How does an antibody grip a surface where greasy side chains, charges and exposed backbone sit side by side? Covering the greasy parts releases water, but any polar group buried along the way needs a new partner. That is the problem at this site on a MoaD/ThiS family protein from Ignisphaera aggregans, where strands, a loop and a helix meet.

Target sequence: MRLKIKLFSVYKEAFGLHEITVELHANEITVENLINTLATISAKFNKIVKEFPPAILVNGLPLQKSDKIYGDCEVVLFPPASGGFLVKSFSSLRGTSNSKIS

Starting antibody Fv: VH: EVQLVESGAEVKKPGASVKVSCKASGYAFDISTIHWVRQAPGQRLEWMGWIKINSGETKYSQKFQDRVTITRDTSASTAYMELSSLRSEDTAIYYCARQKPGVKGEGSNHWSSALEYWGQGTLVTVSS VL: QSALTQPASVSGSPGQSITISCTGTSSDVGGYYGVSWFQQHPGKAPKLMLYDVSRRPSGVSSRFSGSKSGNTASLTISGLQAEDEADYYCSSEVSEYTYVFGGGTKLTVL

Backbone model:
């Protein structure tokens, strides 16, 4: 499977790019295992996720750690918000873009 | 931390088979590809084959395809390499290695990947 | 299976720079994928020093650098140290996750 990963805030800084594509030799992956895989790719990301675990959108839908990602898709990593405020801000931006791009 | 731990050294007679294990920890085993590479004394590294852990799909070097079988047990986080019809020239250290996930930056058509993590190696000695 | 060509040995003094070459074909070193370099001390597993021609894994010294021109890749070690004495192997991906290795180069630090 190939995942197009959009990176915001500290996660963008960790990779030095707005977007990366990752090729995995599987048909599915959990959110947790994806995050752990990215941590093996980038030492900066590994340090950051321990302090700031990311929130994740997959094809525009919020997923939790135990949820599975299937097939080729778009993934968005952004900082979690206390009380949901920051998540709302990113969801609004993402919702506008994702609904017009398929 | 990522670790690959191989089974212990083995002594075999010509015509026998050997099965080397490679136990993985510290990463998502089922989304990876494991390679087997051998090194005879004083010789270069020689690629033998790989297995995609999720599907069980394998690919073998043309040199070994008639004698090598690579398998896995996902529940045990372990890959296996079996080499049959052993000869004295099969005396070597056998390594397992994990392939780094392929990564590509925005606007690039170039994939970045490598054999990043290696087991400690398993010495197989074939003598009469 | 093709082999990549490396010099059998190279030597240098502490503090010098040395370069190890790896020559292949347009199907491997000159091709689509990338070139990796491995360091191997006696009795140890290979250690990845460079991948994708010039990328260093986390924890690898910036004294190790890589380049490629046509069908020849190069590993350069600057500020040579006694601990750099080892065998060095290049590898190239020739098809989907299929690798070919060079014959190895023994680096001696005098």
């Amino acid at each position: 499977m190939r995942l197009k990963i959009k990176l915001f805030s500290v996660y963008k800084e960790a990779f030095g790019l707005h977007e990366i594509t990752v090729e995995l030799h599987a048909n599915e992956i959990t959110v947790e295992n994806l995050i752990n895989t990215l941590a093996t790719i980038s030492a900066k990301f590994n340090k950051i996720v321990k302090e700031f675990p990311p929130a994740i959108l997959v094809n525009g839908l919020p997923l939790q750690k135990s949820d599975k990602i299937y097939g080729d898709c778009e993934v968005v990593l952004f900082p979690p918000a206390s009380g949901g405020f920051l998540v709302k801000s990113f969801s609004s931006l993402r919702g506008t873009s994702n609904s017009k791009i398929s | 931390e990522v670790q690959l731990v191989e089974s212990g050294a083995e002594v075999k007679k010509p015509g026998a088979s050997v099965k080397v294990s490679c136990k993985a920890s510290g990463y998502a085993f089922d989304i990876s590809t494991i390679h087997w590479v051998r090194q005879a004394p004083g010789q270069r590294l020689e690629w033998m084959g790989w297995i995609k852990i999720n599907s069980g799909e394998t690919k073998y070097s043309q040199k070994f395809q008639d004698r090598v079988t690579i398998t896995r047990d996902t529940s045990a986080s372990t890959a296996y390499m079996e080499l049959s019809s052993l000869r004295s020239e099969d005396t070597a250290i056998y390594y397992c290695a994990r392939q780094k996930p392929g990564v590509k930056g925005e606007g690039s058509n170039h994939w970045s990947s490598a054999l990043e993590y290696w087991g400690q190696g398993t010495l197989v000695t074939v003598s009469s | 299976q093709s082999a990549l060509t490396q010099p059998a040995s190279v030597s240098g003094s502490p503090g010098q720079s040395i370069t190890i070459s790896c020559t292949g074909t347009s199907s491997d070193v000159g091709g689509y994928y990338g070139v990796s370099w491995f360091q191997q001390h006696p009795g140890k597993a290979p250690k990845l020093m460079l991948y994708d021609v010039s990328r260093r894994p986390s924890g690898v010294s910036s004294r190790f650098s890589g380049s490629k021109s046509g069908n020849t890749a190069s590993l350069t070690i600057s500020g040579l140290q006694a601990e750099d004495e080892a065998d060095y192997y290049c590898s190239s991906e020739v098809s989907e996750y299929t690798y070919v290795f060079g014959g190895g180069t023994k680096l001696t630090v005098l």

H: and L: mark the antibody's heavy and light chains, numbered sequentially along each, and residues without a prefix belong to the target. All structures and binding outcomes here are computed, and none has been measured. Each candidate is built on, and compared with, the best design so far.

## Candidate 1

Q: H:Asn54 in CDR-H2 rests against Ala26, and H:Gln99 in CDR-H3 grazes His25. What is the predicted outcome of H:Asn54 to Val with H:Gln99 to Leu?

A: Impaired binding. No reliable pose emerges. Losing polar amides near His25 may be costly, but either replacement could be responsible.

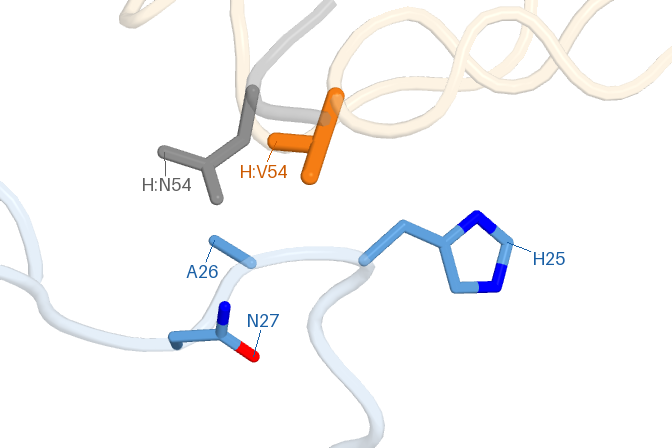
H:Asn54 to Val beside His25, Ala26 and Asn27, with the old side chain gray, the new one orange and target residues blue. The close-ups each come from a single predicted structure, whose polar contacts are dashed; only those that persist from model to model count as bonds in the text.

## Candidate 2

Q: In CDR-H3, H:Glu106 lies against Glu19 and hydrogen-bonds to it backbone to backbone, while H:Glu116 brushes Thr40. How might H:Glu106 to Arg with H:Glu116 to Phe affect binding?

A: Negatively, by prediction. Arginine looks a natural partner for Glu19, but the complex is too uncertain to show a pairing or explain the loss.

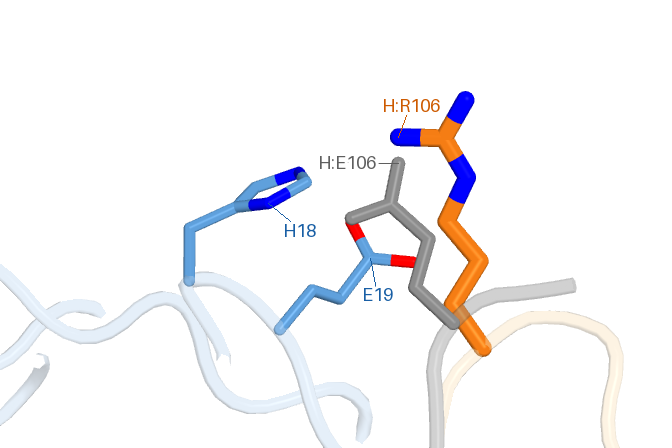
H:Glu106 to Arg near His18 and Glu19.

## Candidate 3

Q: H:Asn54 contacts Ala26, while L:Tyr97 in CDR-L3 hydrogen-bonds to Glu23 and His25 and leans on the latter. Does H:Asn54 to Gly with L:Tyr97 to Arg tend to improve or spoil predicted binding?

A: It seems to do neither. The glycine only skims His25, and the arginine forms a salt bridge with Glu23, which plausibly makes up for the lost hydrogen bonds.

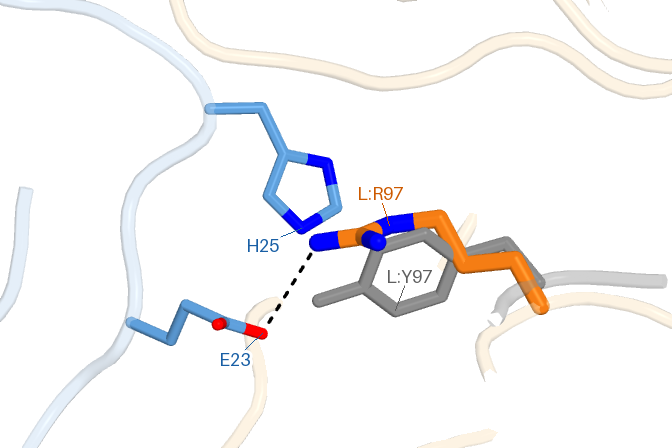
L:Tyr97 to Arg beside Glu23 and His25.

## Candidate 4

Q: H:Glu116 grazes Thr40, and L:Tyr97 bonds to Glu23 and His25. What do H:Glu116 to Leu and L:Tyr97 to Phe do to binding strength?

A: Predicted strength decreases, and the docking becomes uncertain. Phenylalanine keeps the ring but lacks the hydroxyl, so the lost polar contacts are a reasonable suspect, as is the leucine.

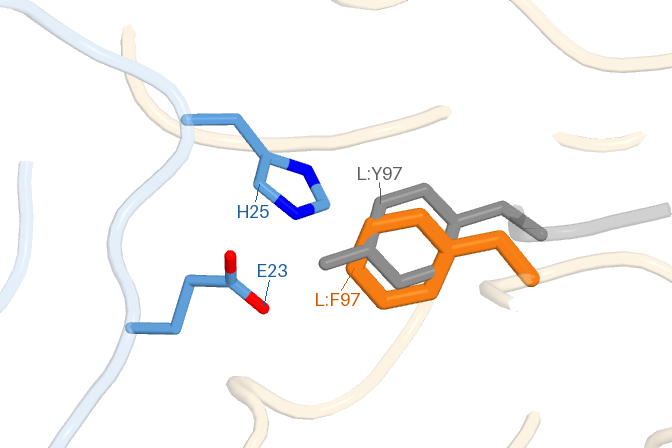
L:Tyr97 to Phe beside Glu23 and His25.

## Candidate 5

Q: H:Asp30 in CDR-H1 brushes His25, while H:Trp111 in CDR-H3 spreads across Arg2, Thr21, Val22 and Glu23. What affinity change is expected from H:Asp30 to Glu with H:Trp111 to Arg?

A: A decrease, with no dependable pose. A flexible arginine probably cannot cover these strands as the broad indole does, and Arg2 may repel it.

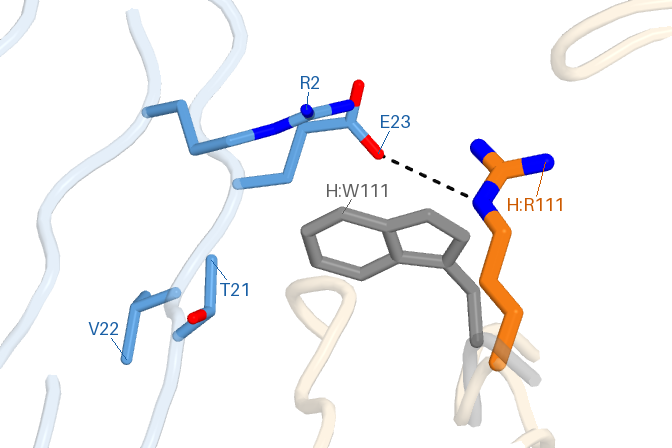
H:Trp111 to Arg with Arg2, Thr21, Val22 and Glu23.

## Candidate 6

Q: H:Ile31 in CDR-H1 nestles against Ala26, Ile29 and Thr37, and H:Gly102 in CDR-H3 pairs with Glu23's backbone. What is the predicted outcome of H:Ile31 to Trp with H:Gly102 to Val?

A: Impaired binding. The antibody cannot be placed with confidence. Tryptophan may overfill its niche, or the branched valine may disturb the backbone pairing.

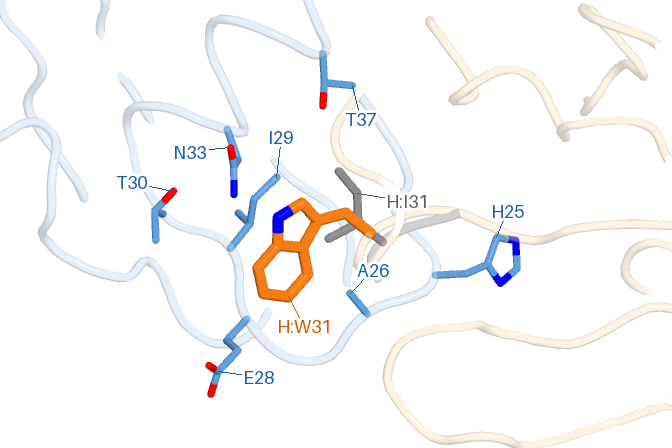
H:Ile31 to Trp near Ala26, Ile29, Asn33 and Thr37.

## Candidate 7

Q: H:Pro101 sits against Thr37 and Ile41, next to H:Gly102 and its backbone bond with Glu23. How would you describe the predicted impact of H:Pro101 to Ser with H:Gly102 to Arg?

A: Negligible, most likely. The arginine keeps that bond and adds a salt bridge to Glu23, so glycine is not essential here. Serine makes only glancing contacts, and other contacts shift nearby, so gains and losses may cancel.

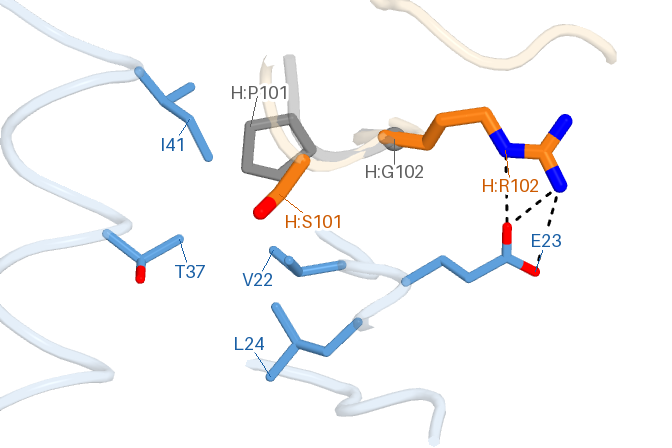
H:Pro101 to Ser and H:Gly102 to Arg near Glu23, Leu24, Thr37 and Ile41.

## Candidate 8

Q: H:Lys104 in CDR-H3 pairs with Thr21's backbone, and H:Glu116 lightly touches Thr40. Does H:Lys104 to Val with H:Glu116 to Thr tend to help or hurt predicted binding?

A: It tends to hurt, leaving no trustworthy pose. Valine can make the same backbone bond, so the cause is unclear. Every candidate replacing H:Glu116 has lost ground, though always alongside another change.

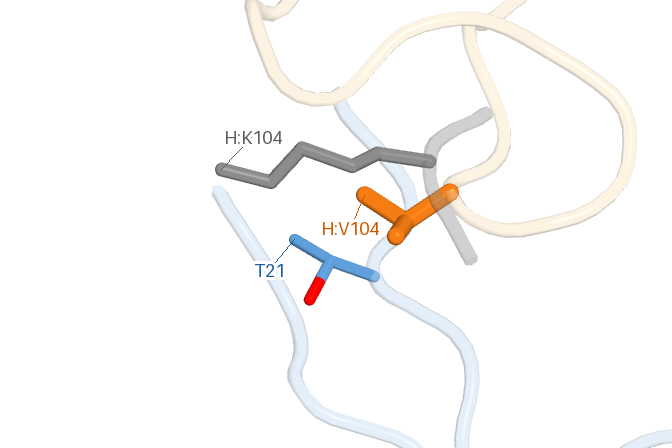
H:Lys104 to Val beside Thr21.

## Candidate 9

Q: H:Ala28 in CDR-H1 rests on Asn33, and H:Lys100 in CDR-H3 just reaches Ile41. What do H:Ala28 to Val and H:Lys100 to Arg do to binding strength?

A: Predicted strength increases greatly, and both replacements carry forward. Valine stays against Asn33, while arginine lies along Ile41 and hydrogen-bonds to its backbone. H:Val103 picks up Ile20, though H:Ile31 loses Ile29. A firmer hold on the helix is the likely reason, with the credit shared.

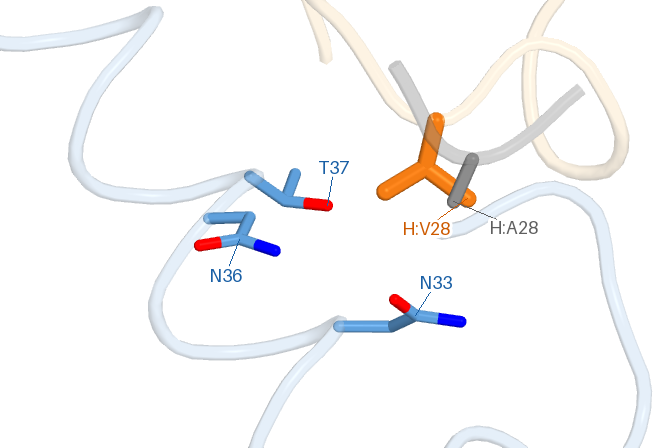
H:Ala28 to Val near Asn33, Asn36 and Thr37.

## Candidate 10

Q: H:Asp30 and H:Lys52, in CDR-H2, now both skim His25. What affinity change is expected from H:Asp30 to Glu with H:Lys52 to Ile?

A: None to speak of. Isoleucine settles against His25, and the glutamate finds no lasting contact. Its apparent tolerance here points toward the tryptophan replacement as the trouble in candidate 5.

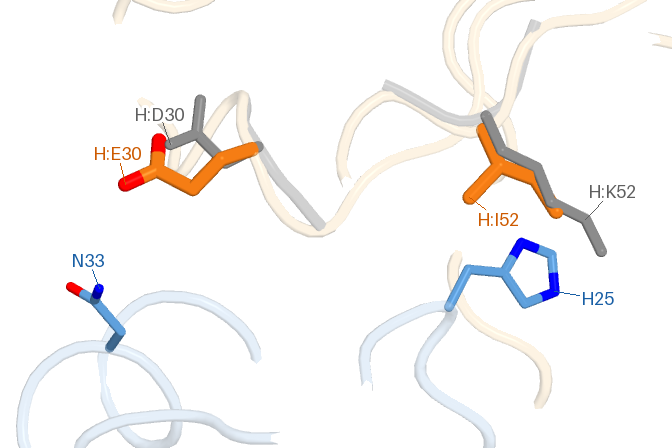
H:Lys52 to Ile and H:Asp30 to Glu with His25 and Asn33.

## Candidate 11

Q: H:Gln99 grazes His25, and H:Trp111 covers Arg2 and Thr21 through Glu23. What is the predicted outcome of H:Gln99 to Tyr with H:Trp111 to Glu?

A: Severely impaired binding, without a credible pose. Removing the indole probably sacrifices a broad contact, although tyrosine could also crowd the loop's base.

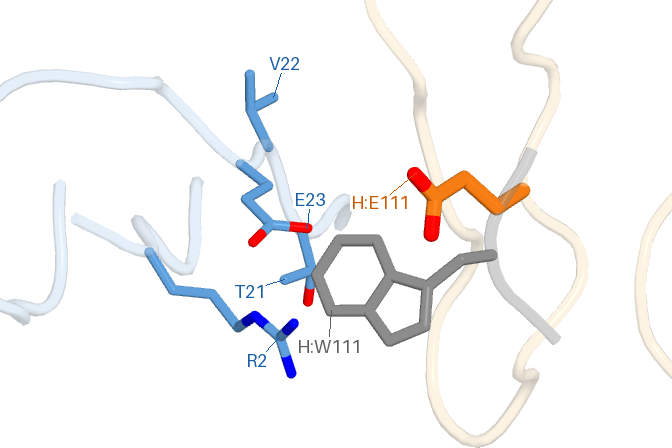
H:Trp111 to Glu with Arg2, Thr21, Val22 and Glu23.

## Candidate 12

Q: H:Asn54 touches Ala26, and H:Trp111 lies across the strands. How might H:Asn54 to Glu with H:Trp111 to Asp affect binding?

A: Very negatively, by prediction. The glutamate keeps Ala26 and bonds to Asn27's backbone. The aspartate forms a salt bridge with Arg2 but sits near the like charge of Glu23. With opposite charges on this patch, either sign risks repulsion, which may be why a large neutral ring suits it.

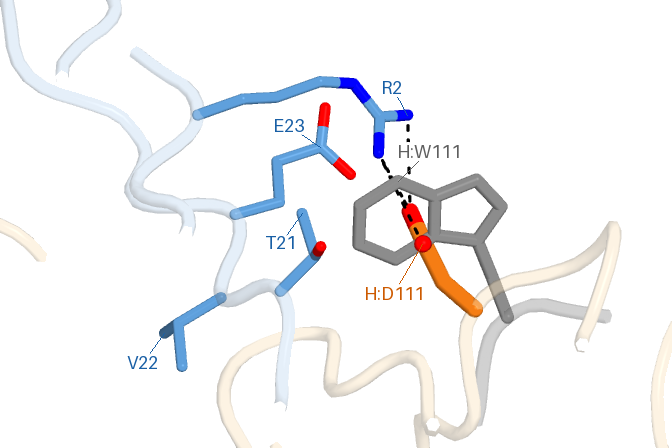
H:Trp111 to Asp with Arg2, Thr21, Val22 and Glu23.

## Candidate 13

Q: H:Gly26 in CDR-H1 brushes Thr40, and L:Tyr97 bonds to Glu23 and His25. Does H:Gly26 to Ile with L:Tyr97 to Ala tend to improve or spoil predicted binding?

A: It tends to spoil it. Neither new residue holds a contact, and H:Arg98 loses its hydrogen bond to Thr40, though H:Tyr27 and H:Val28 reach Asn36. Alongside the arginine and phenylalanine candidates, this suggests that L:97 benefits from a polar group able to reach Glu23.

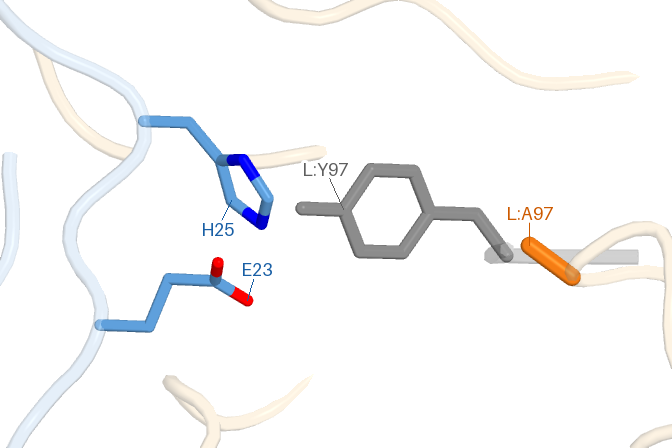
L:Tyr97 to Ala near Glu23 and His25.

## Candidate 14

Q: H:Ile31 now contacts Leu24, Ala26 and Thr37, while H:Arg100 grips Ile41. What do H:Ile31 to Thr and H:Arg100 to Phe do to binding strength?

A: Predicted strength falls sharply. Threonine retains only Ala26. Phenylalanine lies against Thr40 and Ile41 but cannot make arginine's hydrogen bond. L:Tyr51 now bonds to Ile41's backbone, yet H:Arg98, H:Pro101 and H:Val103 all lose contacts. Both replacements probably loosen the fit.

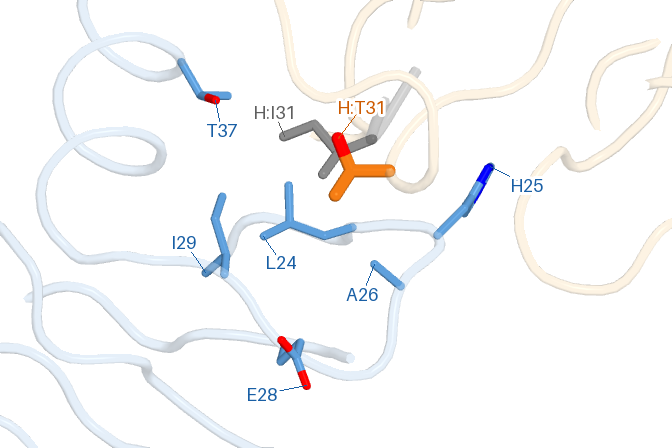
H:Ile31 to Thr near Leu24, Ala26, Ile29 and Thr37.

## Candidate 15

Q: H:Ile31 sits against Leu24, Ala26 and Thr37, and H:Val103 against Ile20 and Ile41. What affinity change is expected from H:Ile31 to Leu with H:Val103 to Tyr?

A: A large decrease, and the pose is no longer reliable. Leucine branches farther from the backbone and tyrosine is much bulkier than valine, so either may fit poorly.

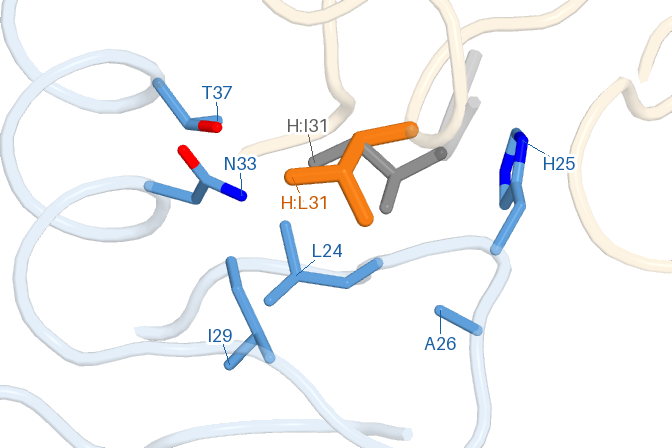
H:Ile31 to Leu near Leu24, Ala26, Ile29 and Thr37.

## Candidate 16

Q: H:Ile31 contacts Leu24, Ala26 and Thr37, and nearby H:Thr33 hydrogen-bonds to His25. What is the predicted outcome of H:Ile31 to Val with H:Thr33 to Ser?

A: Improved binding, and both carry forward. Valine meets Leu24, Ala26 and Ile29 and gains a backbone-to-backbone bond with His25, while serine preserves threonine's hydrogen bond. Trimming a methyl from each may let CDR-H1 settle closer. Unlike threonine at H:31, valine stays fully nonpolar.

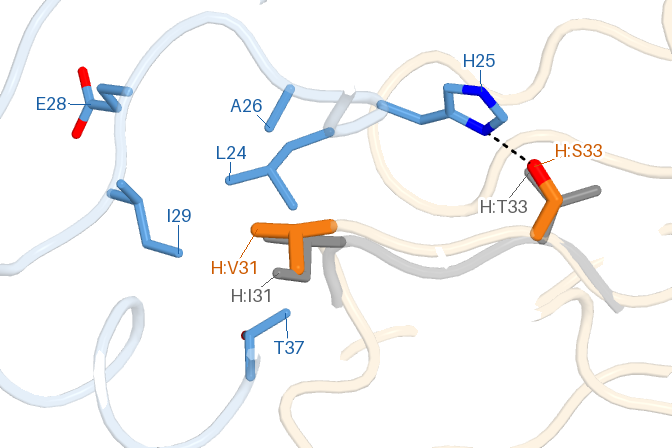
H:Ile31 to Val and H:Thr33 to Ser near Leu24, His25, Ala26 and Ile29.

## Candidate 17

Q: H:Lys104 both rests on Thr21 and pairs with its backbone, while L:Glu96 in CDR-L3 sits near the like-charged Glu23. How might H:Lys104 to Ser with L:Glu96 to Lys affect binding?

A: Negatively, by prediction. Serine keeps the backbone bond but loses the packing. The new lysine bridges to Glu23 yet approaches Arg2, apparently trading one repulsion for another. H:Trp50 gains His25, while H:Val103 loses Ile20.

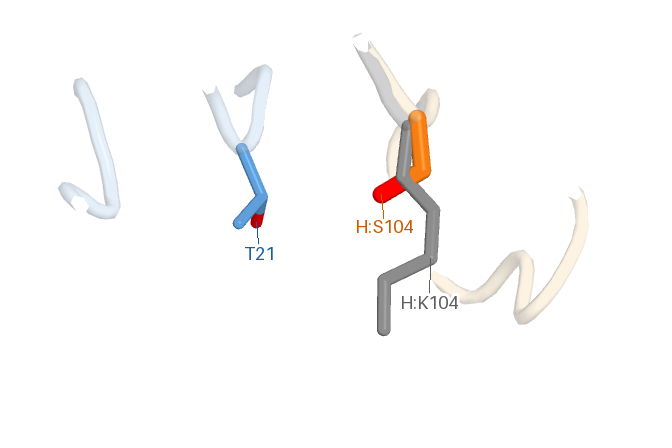
H:Lys104 to Ser beside Thr21.

## Candidate 18

Q: In CDR-H3, H:Gly105 skims Leu17 and Glu19, and H:Ser113 has no lasting target contact. Does H:Gly105 to Glu with H:Ser113 to Thr tend to help or hurt predicted binding?

A: It tends to help, and both are kept. The glutamate lies against Leu17, the threonine stays off the target, and H:Val103 lets go of Ile41. Added packing or a steadier loop could explain the gain.

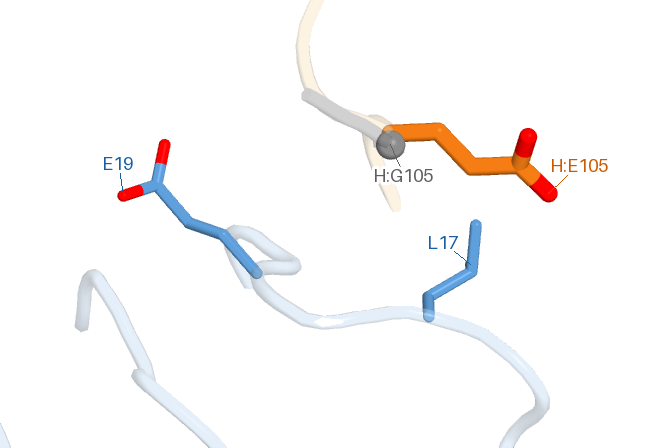
H:Gly105 to Glu near Leu17 and Glu19.

## What this target wants

Candidate 18 is the best overall, with a confidently modelled interface and far better predicted binding than the start. It carries H:Val28, H:Val31, H:Ser33, H:Arg100, H:Glu105 and H:Thr113.

Final design: VH: EVQLVESGAEVKKPGASVKVSCKASGYVFDVSSIHWVRQAPGQRLEWMGWIKINSGETKYSQKFQDRVTITRDTSASTAYMELSSLRSEDTAIYYCARQRPGVKEEGSNHWSTALEYWGQGTLVTVSS VL: QSALTQPASVSGSPGQSITISCTGTSSDVGGYYGVSWFQQHPGKAPKLMLYDVSRRPSGVSSRFSGSKSGNTASLTISGLQAEDEADYYCSSEVSEYTYVFGGGTKLTVL

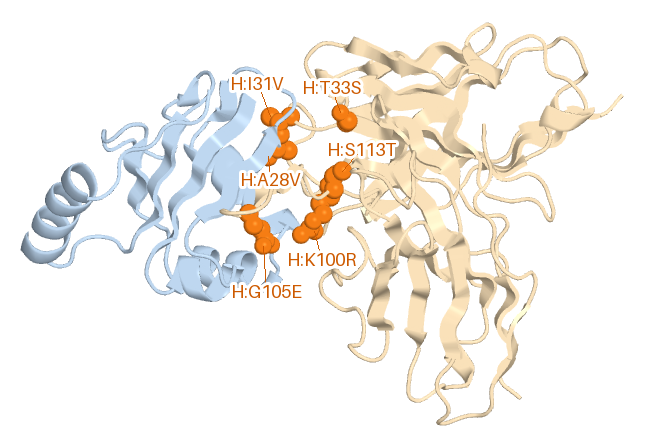
The final complex, with the target pale blue, the binder pale orange and side chains that differ from the start as orange spheres.

The predictions favor a CDR-H3 that pairs with the target's strand, backbone to backbone, through H:102 at Glu23 and H:104 at Thr21. Around that pairing they favor tryptophan at H:111 over Arg2, Thr21 and Glu23, valine at H:103 against Ile20, and glutamate at H:105 against Leu17. On the helix, arginines at H:98 and H:100 supply hydrogen bonds to Thr40 and Ile41's backbone.

In CDR-H1, compact side chains come out ahead: valine at H:28 against Asn33, valine at H:31 against Leu24, Ala26 and Ile29, and a small hydroxyl at H:33 for His25. Tyrosine or arginine at L:97 fares better than nonpolar residues, although the tyrosine is not among the final model's main contacts.

Because replacements came in pairs, these preferences remain inferences. The predictions argue against charging H:111, enlarging H:103, putting a bulky or polar residue at H:31, or giving up packing for a salt bridge where Arg2 and Glu23 sit side by side.